The starting design is a nanobody that sits against helices and loops of a bacterial ASCH domain-containing protein. All structures and binding effects described here are computed, not measured.

Target: MIALSIRQPWAWLILNAGKDIENRDWKTPYRGPCLIHASKSATKQDYQDAIDFINCRLDHPIIEVPPIDQFDRGGIVGMVDIVGCTDTSDSPWFVGDYGFVLRNPKPLPFTPYKGRLGFFNVPEIKP

Starting nanobody: DVQLVESGGGLVQPGGSLRLSCAASESILRKKSIAWYRQGPGEQRELVAVIHKIGITNYADSVKGRFTISRDNAKNMVYLLMSNLRPEDTAVYYCNRIFKRPWGQGTQVTVSS

Predicted complex (target, then binder):
């Protein structure tokens, strides 16, 4: 199945907090199911930038975001459907040049897996 | 890459106002989400305000009702109008495309009696 690597806490927000846009500086024609791979790398600054954005954009958190050391990283954490790719959206989550429109978030059991840039195939997990 | 340059800082008394400016070297600002950040002495940099590429604005709780971010597409400028300034607003202020590096030199705002 096709997967996309996303840094925490952004992957967690897609699966748990209704984040319906994945921001990218490139566009895609891909539509269909996509595994969410949580990137291995994380920094305190990236985490704090995300918290500041949530507090600024959403006025309040709907769900308490876990501490940085409590995220699953370096593997598959869930899946979504990619239903669109847009350069304009009213979504509070849209800030990039392009946004992949996400639907049907589903958490999956954590499966350690090496990530890659862009879309990559995870043949061990079938559609 | 777009270069962004901050200006308009200075010394102001509590309750005063300043307008900060964020200039780009090309007409890119209307296509991007632009944020103002600040870093006080010994503090981590914090997000202050955002103007999204579609014009929606957002603010940190600490500045809501006092600060206004705006965009002038004709001048290729983003502004931060700061009103009712407090000593805790003392910081170096930076503008950048949201989540992007590197940072500019910033502009110093000092709120002191």
């Amino acid at each position: 199945m096709i997967a996309l690597s996303i840094r925490q806490p952004w992957a967690w927000l897609i699966l748990n907090a209704g984040k319906d846009i994945e921001n990218r500086d490139w566009k895609t024609p891909y539509r269909g199911p996509c595994l969410i791979h949580a990137s291995k790398s994380a920094t305190k600054q990236d985490y704090q930038d995300a918290i500041d954005f949530i507090n600024c954009r959403l006025d309040h958190p709907i769900i308490e975001v876990p501490p940085i050391d409590q995220f699953d990283r370096g593997g598959i954490v869930g899946m979504v459907d990619i239903v669109g790719c847009t350069d304009t959206s009213d979504s509070p989550w849209f800030v990039g040049d392009y946004g992949f429109v996400l639907r049907n978030p589903k958490p999956l059991p954590f499966t350690p897996y090496k990530g890659r840039l862009g879309f990559f195939n995870v043949p061990e997990i079938k559609p | 890459d777009v270069q962004l340059v901050e200006s308009g800082g200075g010394l102001v008394q509590p309750g005063g106002s300043l307008r900060l400016s964020c200039a780009a070297s090309e007409s890119i600002l209307r296509k991007k989400s632009i944020a103002w950040y600040r870093q006080g002495p010994g503090e981590q940099r914090e997000l202050v305000a955002v103007i999204h590429k579609i014009g929606i604005t957002n603010y940190a709780d600490s500045v809501k009702g006092r600060f206004t971010i705006s965009r002038d597409n004709a001048k290729n400028m983003v502004y931060l109008l700061m009103s009712n300034l407090r000593p805790e607003d003392t910081a170096v202020y930076y503008c950048n495309r949201i989540f992007k590096r590197p940072w500019g030199q910033g502009t110093q705002v000092t709120v002191s009696s």

Numbering runs sequentially along each chain, not by an antibody scheme. The binder's Ile98 and Phe99, in CDR3, cover the target's Phe53 and Val95, while its Lys32 and Arg101 form salt bridges with target Asp97 and Asp49. CDR2 meets the target around Arg57 and Phe94. This design is the first baseline, and every change is to the binder.

Problem: What follows from changing isoleucine 54 to phenylalanine in CDR2 and arginine 101 to aspartate in CDR3?

Solution: Predicted affinity falls, and no reliable pose emerges. Arg101 pairs with target Asp49, which an aspartate would probably repel. Ile54 only grazes the target's Thr88–Asp90 loop, and the ring's share of the loss is unknown.

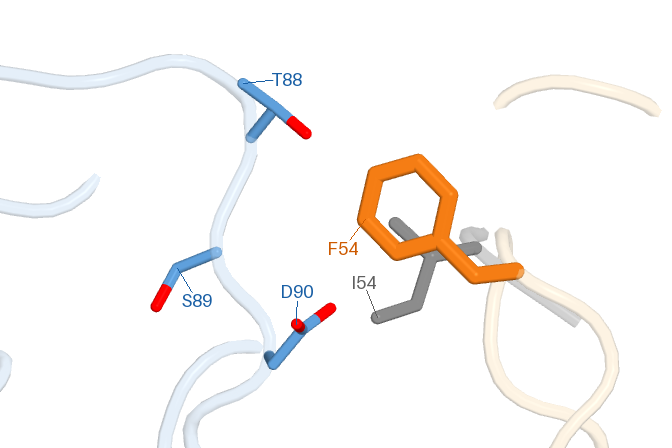
Isoleucine 54 to phenylalanine near target Thr88, Ser89 and Asp90, with the old side chain gray, the new one orange and target residues blue. Here and below, any dashes link polar atoms that lie close in one sampled model; the discussion ignores those that don't recur across predictions.

Problem: How does a candidate fare with isoleucine 34 to leucine, histidine 52 to alanine and asparagine 58 to serine?

Solution: A large predicted gain makes it the baseline. Position 34 stays off the target, Ala52 gives up histidine's packing on target Val95, and Ser58 keeps a hydrogen bond to target Arg57. The binder's framework Arg45 replaces Arg101 as partner to target Asp49. Smaller CDR2 side chains may let the binder settle differently, though no single change can be credited.

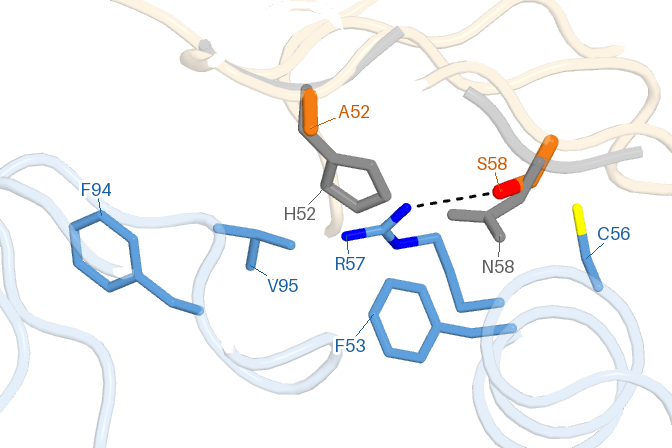
Asparagine 58 to serine and histidine 52 to alanine, with target Cys56, Arg57 and Val95.

Problem: What about arginine 30 to serine, in CDR1, with isoleucine 54 to threonine?

Solution: Predicted affinity rises, and both changes carry forward. Position 30 has no steady contact either way. Thr54 brushes target Asp90 where isoleucine packed against it, and binder Lys53 regains a contact with target Phe94. A small polar residue may suit this polar loop.

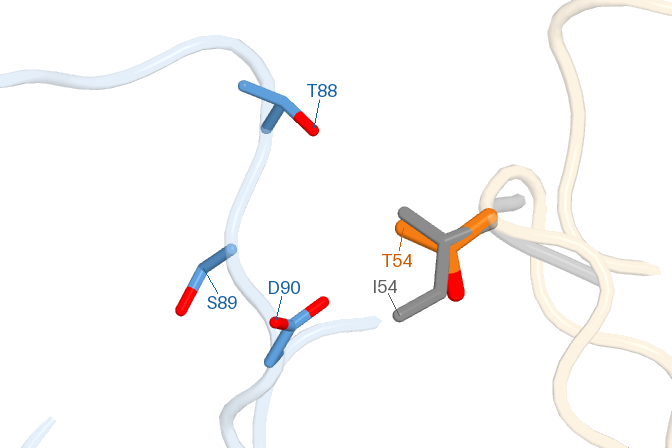
Isoleucine 54 to threonine beside target Thr88, Ser89 and Asp90.

Problem: Does it matter if CDR3's lysine 100 changes to asparagine?

Solution: It brings a predicted loss. Lys100 forms a salt bridge with target Asp25, whereas the shorter, neutral asparagine finds no lasting partner. The charge pair appears valuable.

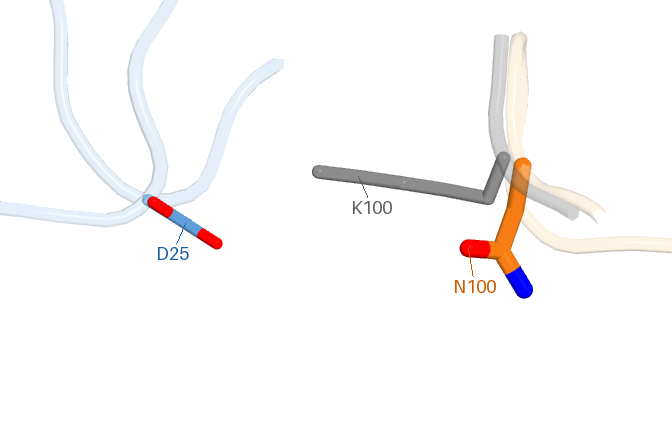
Lysine 100 to asparagine near target Asp25.

Problem: And serine 33 to glycine, in CDR1?

Solution: Predicted affinity drops. Ser33 rests against target Val95, and that contact goes with the side chain. Glycine may also loosen the loop.

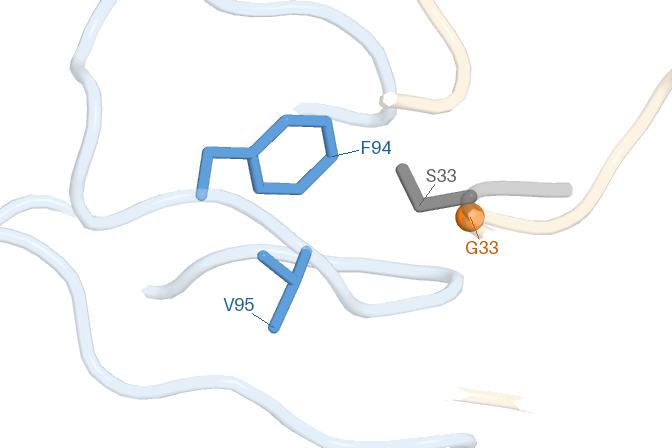
Serine 33 to glycine beside target Phe94 and Val95.

Problem: What does isoleucine 56 to serine do in CDR2?

Solution: This candidate earns a predicted gain and becomes the baseline. Isoleucine only skims target Arg57 and Asp90, but serine hydrogen-bonds to that arginine. A hydroxyl seems better suited than a hydrocarbon to these charged neighbours.

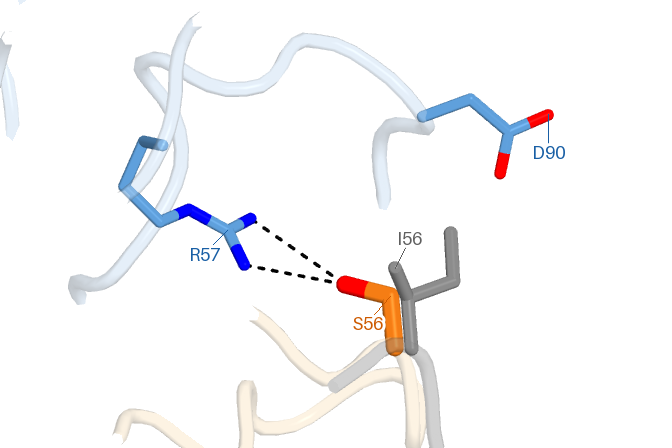
Isoleucine 56 to serine with target Arg57 and Asp90.

Problem: How does CDR1 respond to changing lysine 32 to tyrosine?

Solution: The result is a predicted loss. Tyrosine lies against target Asp97 but cannot reproduce lysine's salt bridge, suggesting that charge matters more here than contact alone.

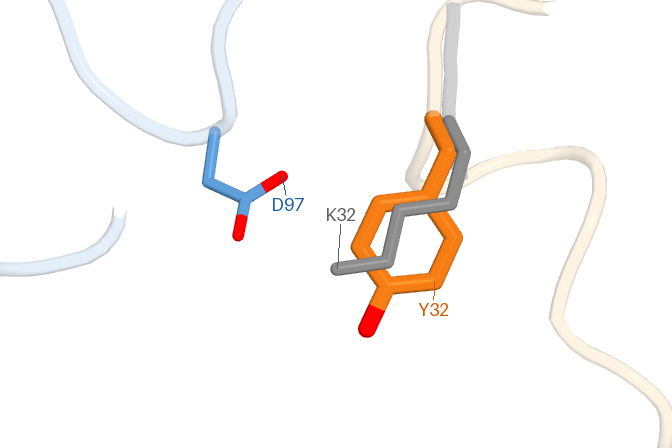
Lysine 32 to tyrosine beside target Asp97.

Problem: What if we combine lysine 32 to glutamine, serine 58 to tryptophan and lysine 100 to arginine?

Solution: Predicted affinity falls sharply, with no dependable pose. Glutamine lacks the charge that pairs with target Asp97, and tryptophan may crowd target Cys56 and Arg57. Arginine retains the charge facing target Asp25, but the three effects cannot be separated.

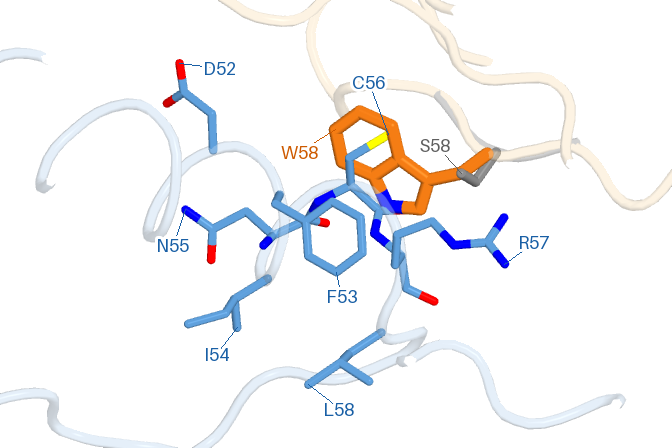
Serine 58 to tryptophan near target Cys56 and Arg57, with the candidate laid onto the baseline's pose.

Problem: Where do serine 33 to glutamate, tyrosine 59 to aspartate and lysine 100 to asparagine lead?

Solution: They lead to a predicted loss. Glu33 gains a salt bridge with target Arg57 but lacks serine's hydrogen bond to the target's Val95 backbone. Position 59 stays peripheral. Asn100 again forfeits the bridge to target Asp25, which alone might account for the loss.

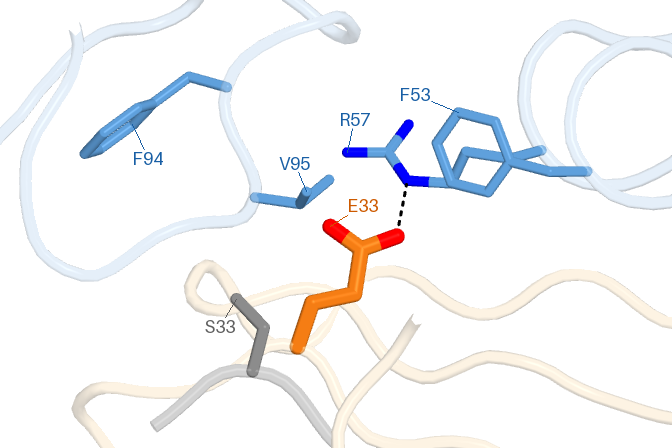
Serine 33 to glutamate with target Arg57 and Val95.

Problem: What comes of lysine 31 to arginine, threonine 57 to isoleucine and phenylalanine 99 to leucine?

Solution: Predicted affinity is essentially level, so the baseline stays. Positions 31 and 57 hardly reach the target before or after. Leu99 keeps the packing on target Trp10 and Asp49, though not Phe53, so an aromatic ring seems dispensable here.

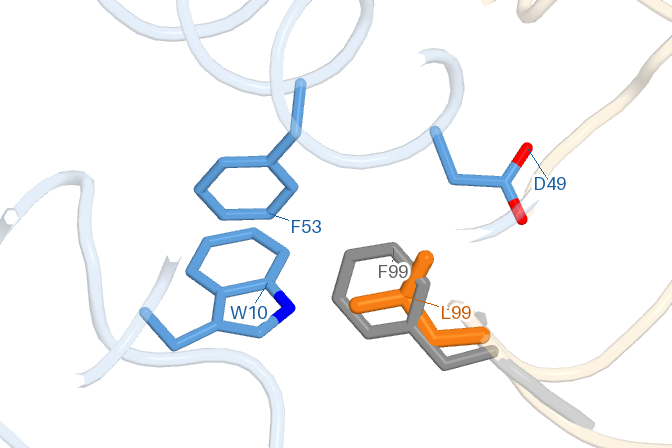
Phenylalanine 99 to leucine among target Trp10, Asp49 and Phe53.

Problem: Now pair lysine 32 to tyrosine with phenylalanine 99 to leucine: what happens?

Solution: Predicted affinity declines. Leu99 still lies against target Trp10 and Phe53, but the salt bridge from position 32 to target Asp97 is gone. Tyr32 is the likelier cause, since it also loses on its own.

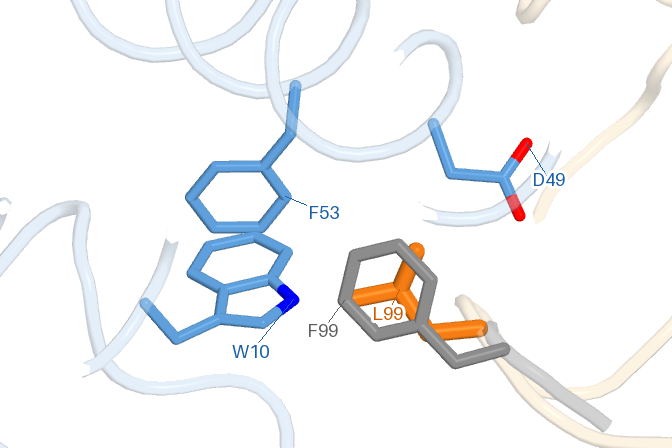
Phenylalanine 99 to leucine beside target Trp10, Asp49 and Phe53.

Problem: Suppose isoleucine 98 to alanine joins lysine 32 to tyrosine and phenylalanine 99 to leucine?

Solution: The predicted loss is now large. Ile98 spans target Phe53 and Val95, while alanine reaches only Val95. As this is the sole difference from the previous candidate, an underfilled hydrophobic patch probably explains the extra cost.

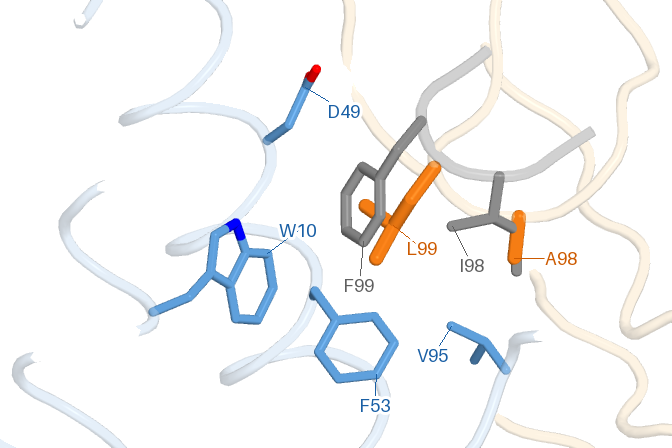
Isoleucine 98 to alanine and phenylalanine 99 to leucine, with target Trp10, Phe53 and Val95.

Problem: How about threonine 57 to isoleucine, isoleucine 98 to valine and phenylalanine 99 to leucine?

Solution: Predicted affinity rises, giving a new baseline. Val98 still spans target Phe53 and Val95, Leu99 meets target Trp10, Asp49 and Phe53, and Ile57 remains marginal. The compact pair may fit more comfortably, but these nearly unchanged contacts do not explain the gain.

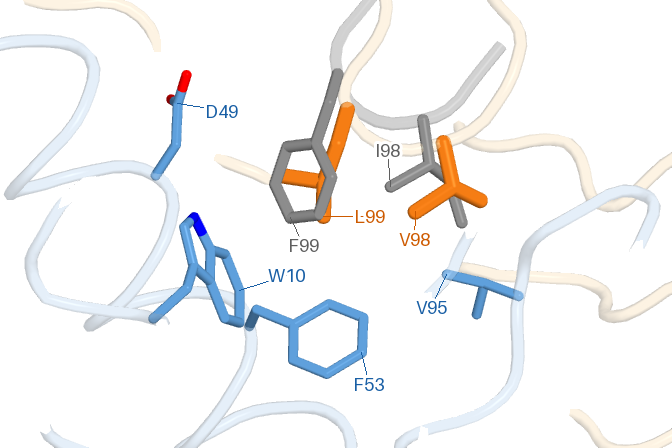
Isoleucine 98 to valine and phenylalanine 99 to leucine, with target Trp10, Phe53 and Val95.

Problem: What is the effect of alanine 52 to arginine, lysine 53 to asparagine and valine 98 to leucine?

Solution: A steep predicted loss follows, and the pose is uncertain. Arg52 would bring bulk and like charge near target Arg57. Asparagine may be too short for Lys53's hydrogen bonds to the backbone of target Asp87 and Asp97, and Leu98 reshapes the hydrophobic contact. Any of these could contribute.

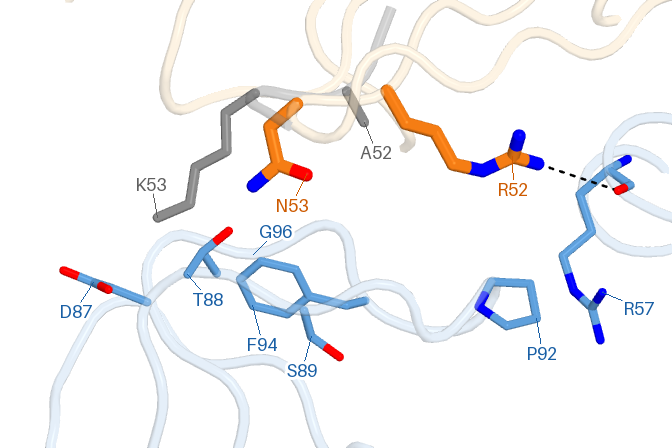
Lysine 53 to asparagine and alanine 52 to arginine, with target Arg57, Asp87 and Phe94.

Problem: How does CDR2 take isoleucine 57 to valine, serine 58 to glutamine and tyrosine 59 to aspartate?

Solution: Predicted affinity falls a long way. Gln58 keeps serine's contacts with target Cys56 and Arg57, and the other two positions stay marginal, so local contacts explain little. Binder Ser33, Val50 and Thr54 each lose an interaction, suggesting a wider shift.

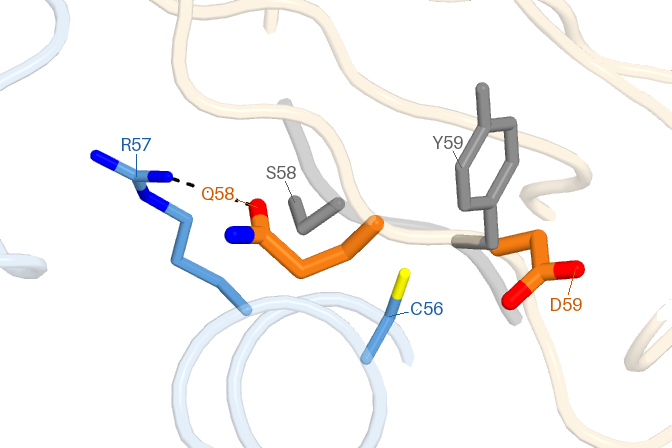
Serine 58 to glutamine and tyrosine 59 to aspartate, beside target Cys56 and Arg57.

Problem: What results from lysine 32 to glutamate with serine 58 to glycine?

Solution: The predicted loss is large. Glu32 puts like charge beside target Asp97 in place of a salt bridge, and Gly58 drops the hydrogen bond to target Arg57. The binder's Arg97 also loses its bridges to target Asp25 and Asp97. Both changes plausibly hurt.

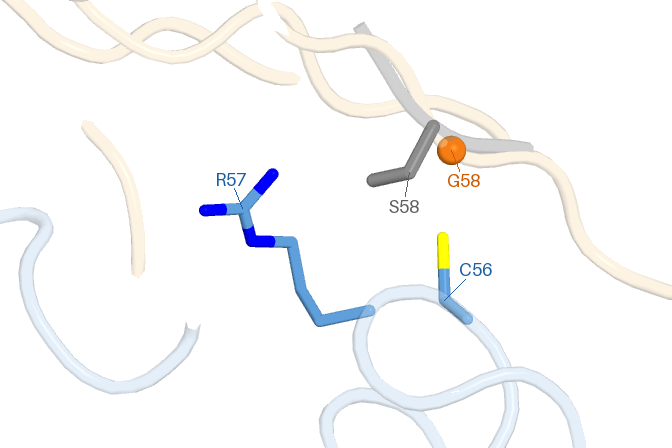
Serine 58 to glycine near target Cys56 and Arg57.

The best design is therefore the baseline that introduced Ile57, Val98 and Leu99, retaining Ser30, Leu34, Ala52, Thr54, Ser56 and Ser58 from earlier gains. Its predicted affinity is far above the start's, and its modelled interface is confident.

Final nanobody: DVQLVESGGGLVQPGGSLRLSCAASESILSKKSLAWYRQGPGEQRELVAVIAKTGSISYADSVKGRFTISRDNAKNMVYLLMSNLRPEDTAVYYCNRVLKRPWGQGTQVTVSS

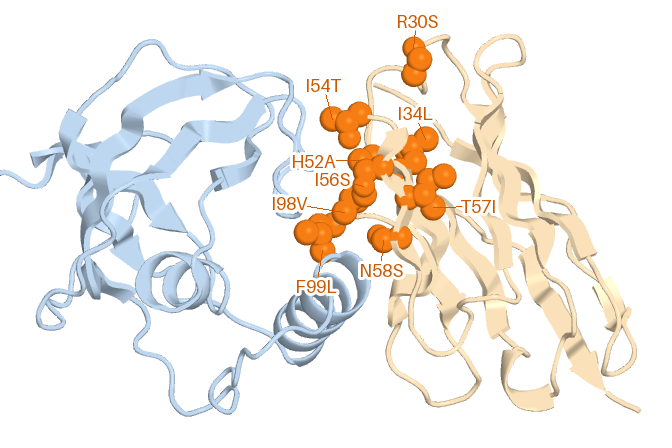
The whole final complex, target pale blue and binder pale orange, with side chains that differ from the start as orange spheres.

For this target, the predictions favor positive charges around a compact hydrophobic centre. Binder Lys32, Arg45, Arg97 and Lys100 pair with the target's Asp97, Asp49 and Asp25, while Val98 and Leu99 cover its Trp10, Phe53 and Val95. Small hydroxyl side chains suit binder positions 56 and 58, facing target Arg57, and position 33, facing target Val95. Binder Lys53 reaches the target's loop backbone, and framework Leu47 packs on its Asp52 and Cys56.

The predictions argue against removing the positive charge at binder positions 32 or 100, and against shrinking 33 to glycine or 98 to alanine. Bulky replacements at 52, 54 and 58 also look unfavorable, although that evidence comes only from combined changes.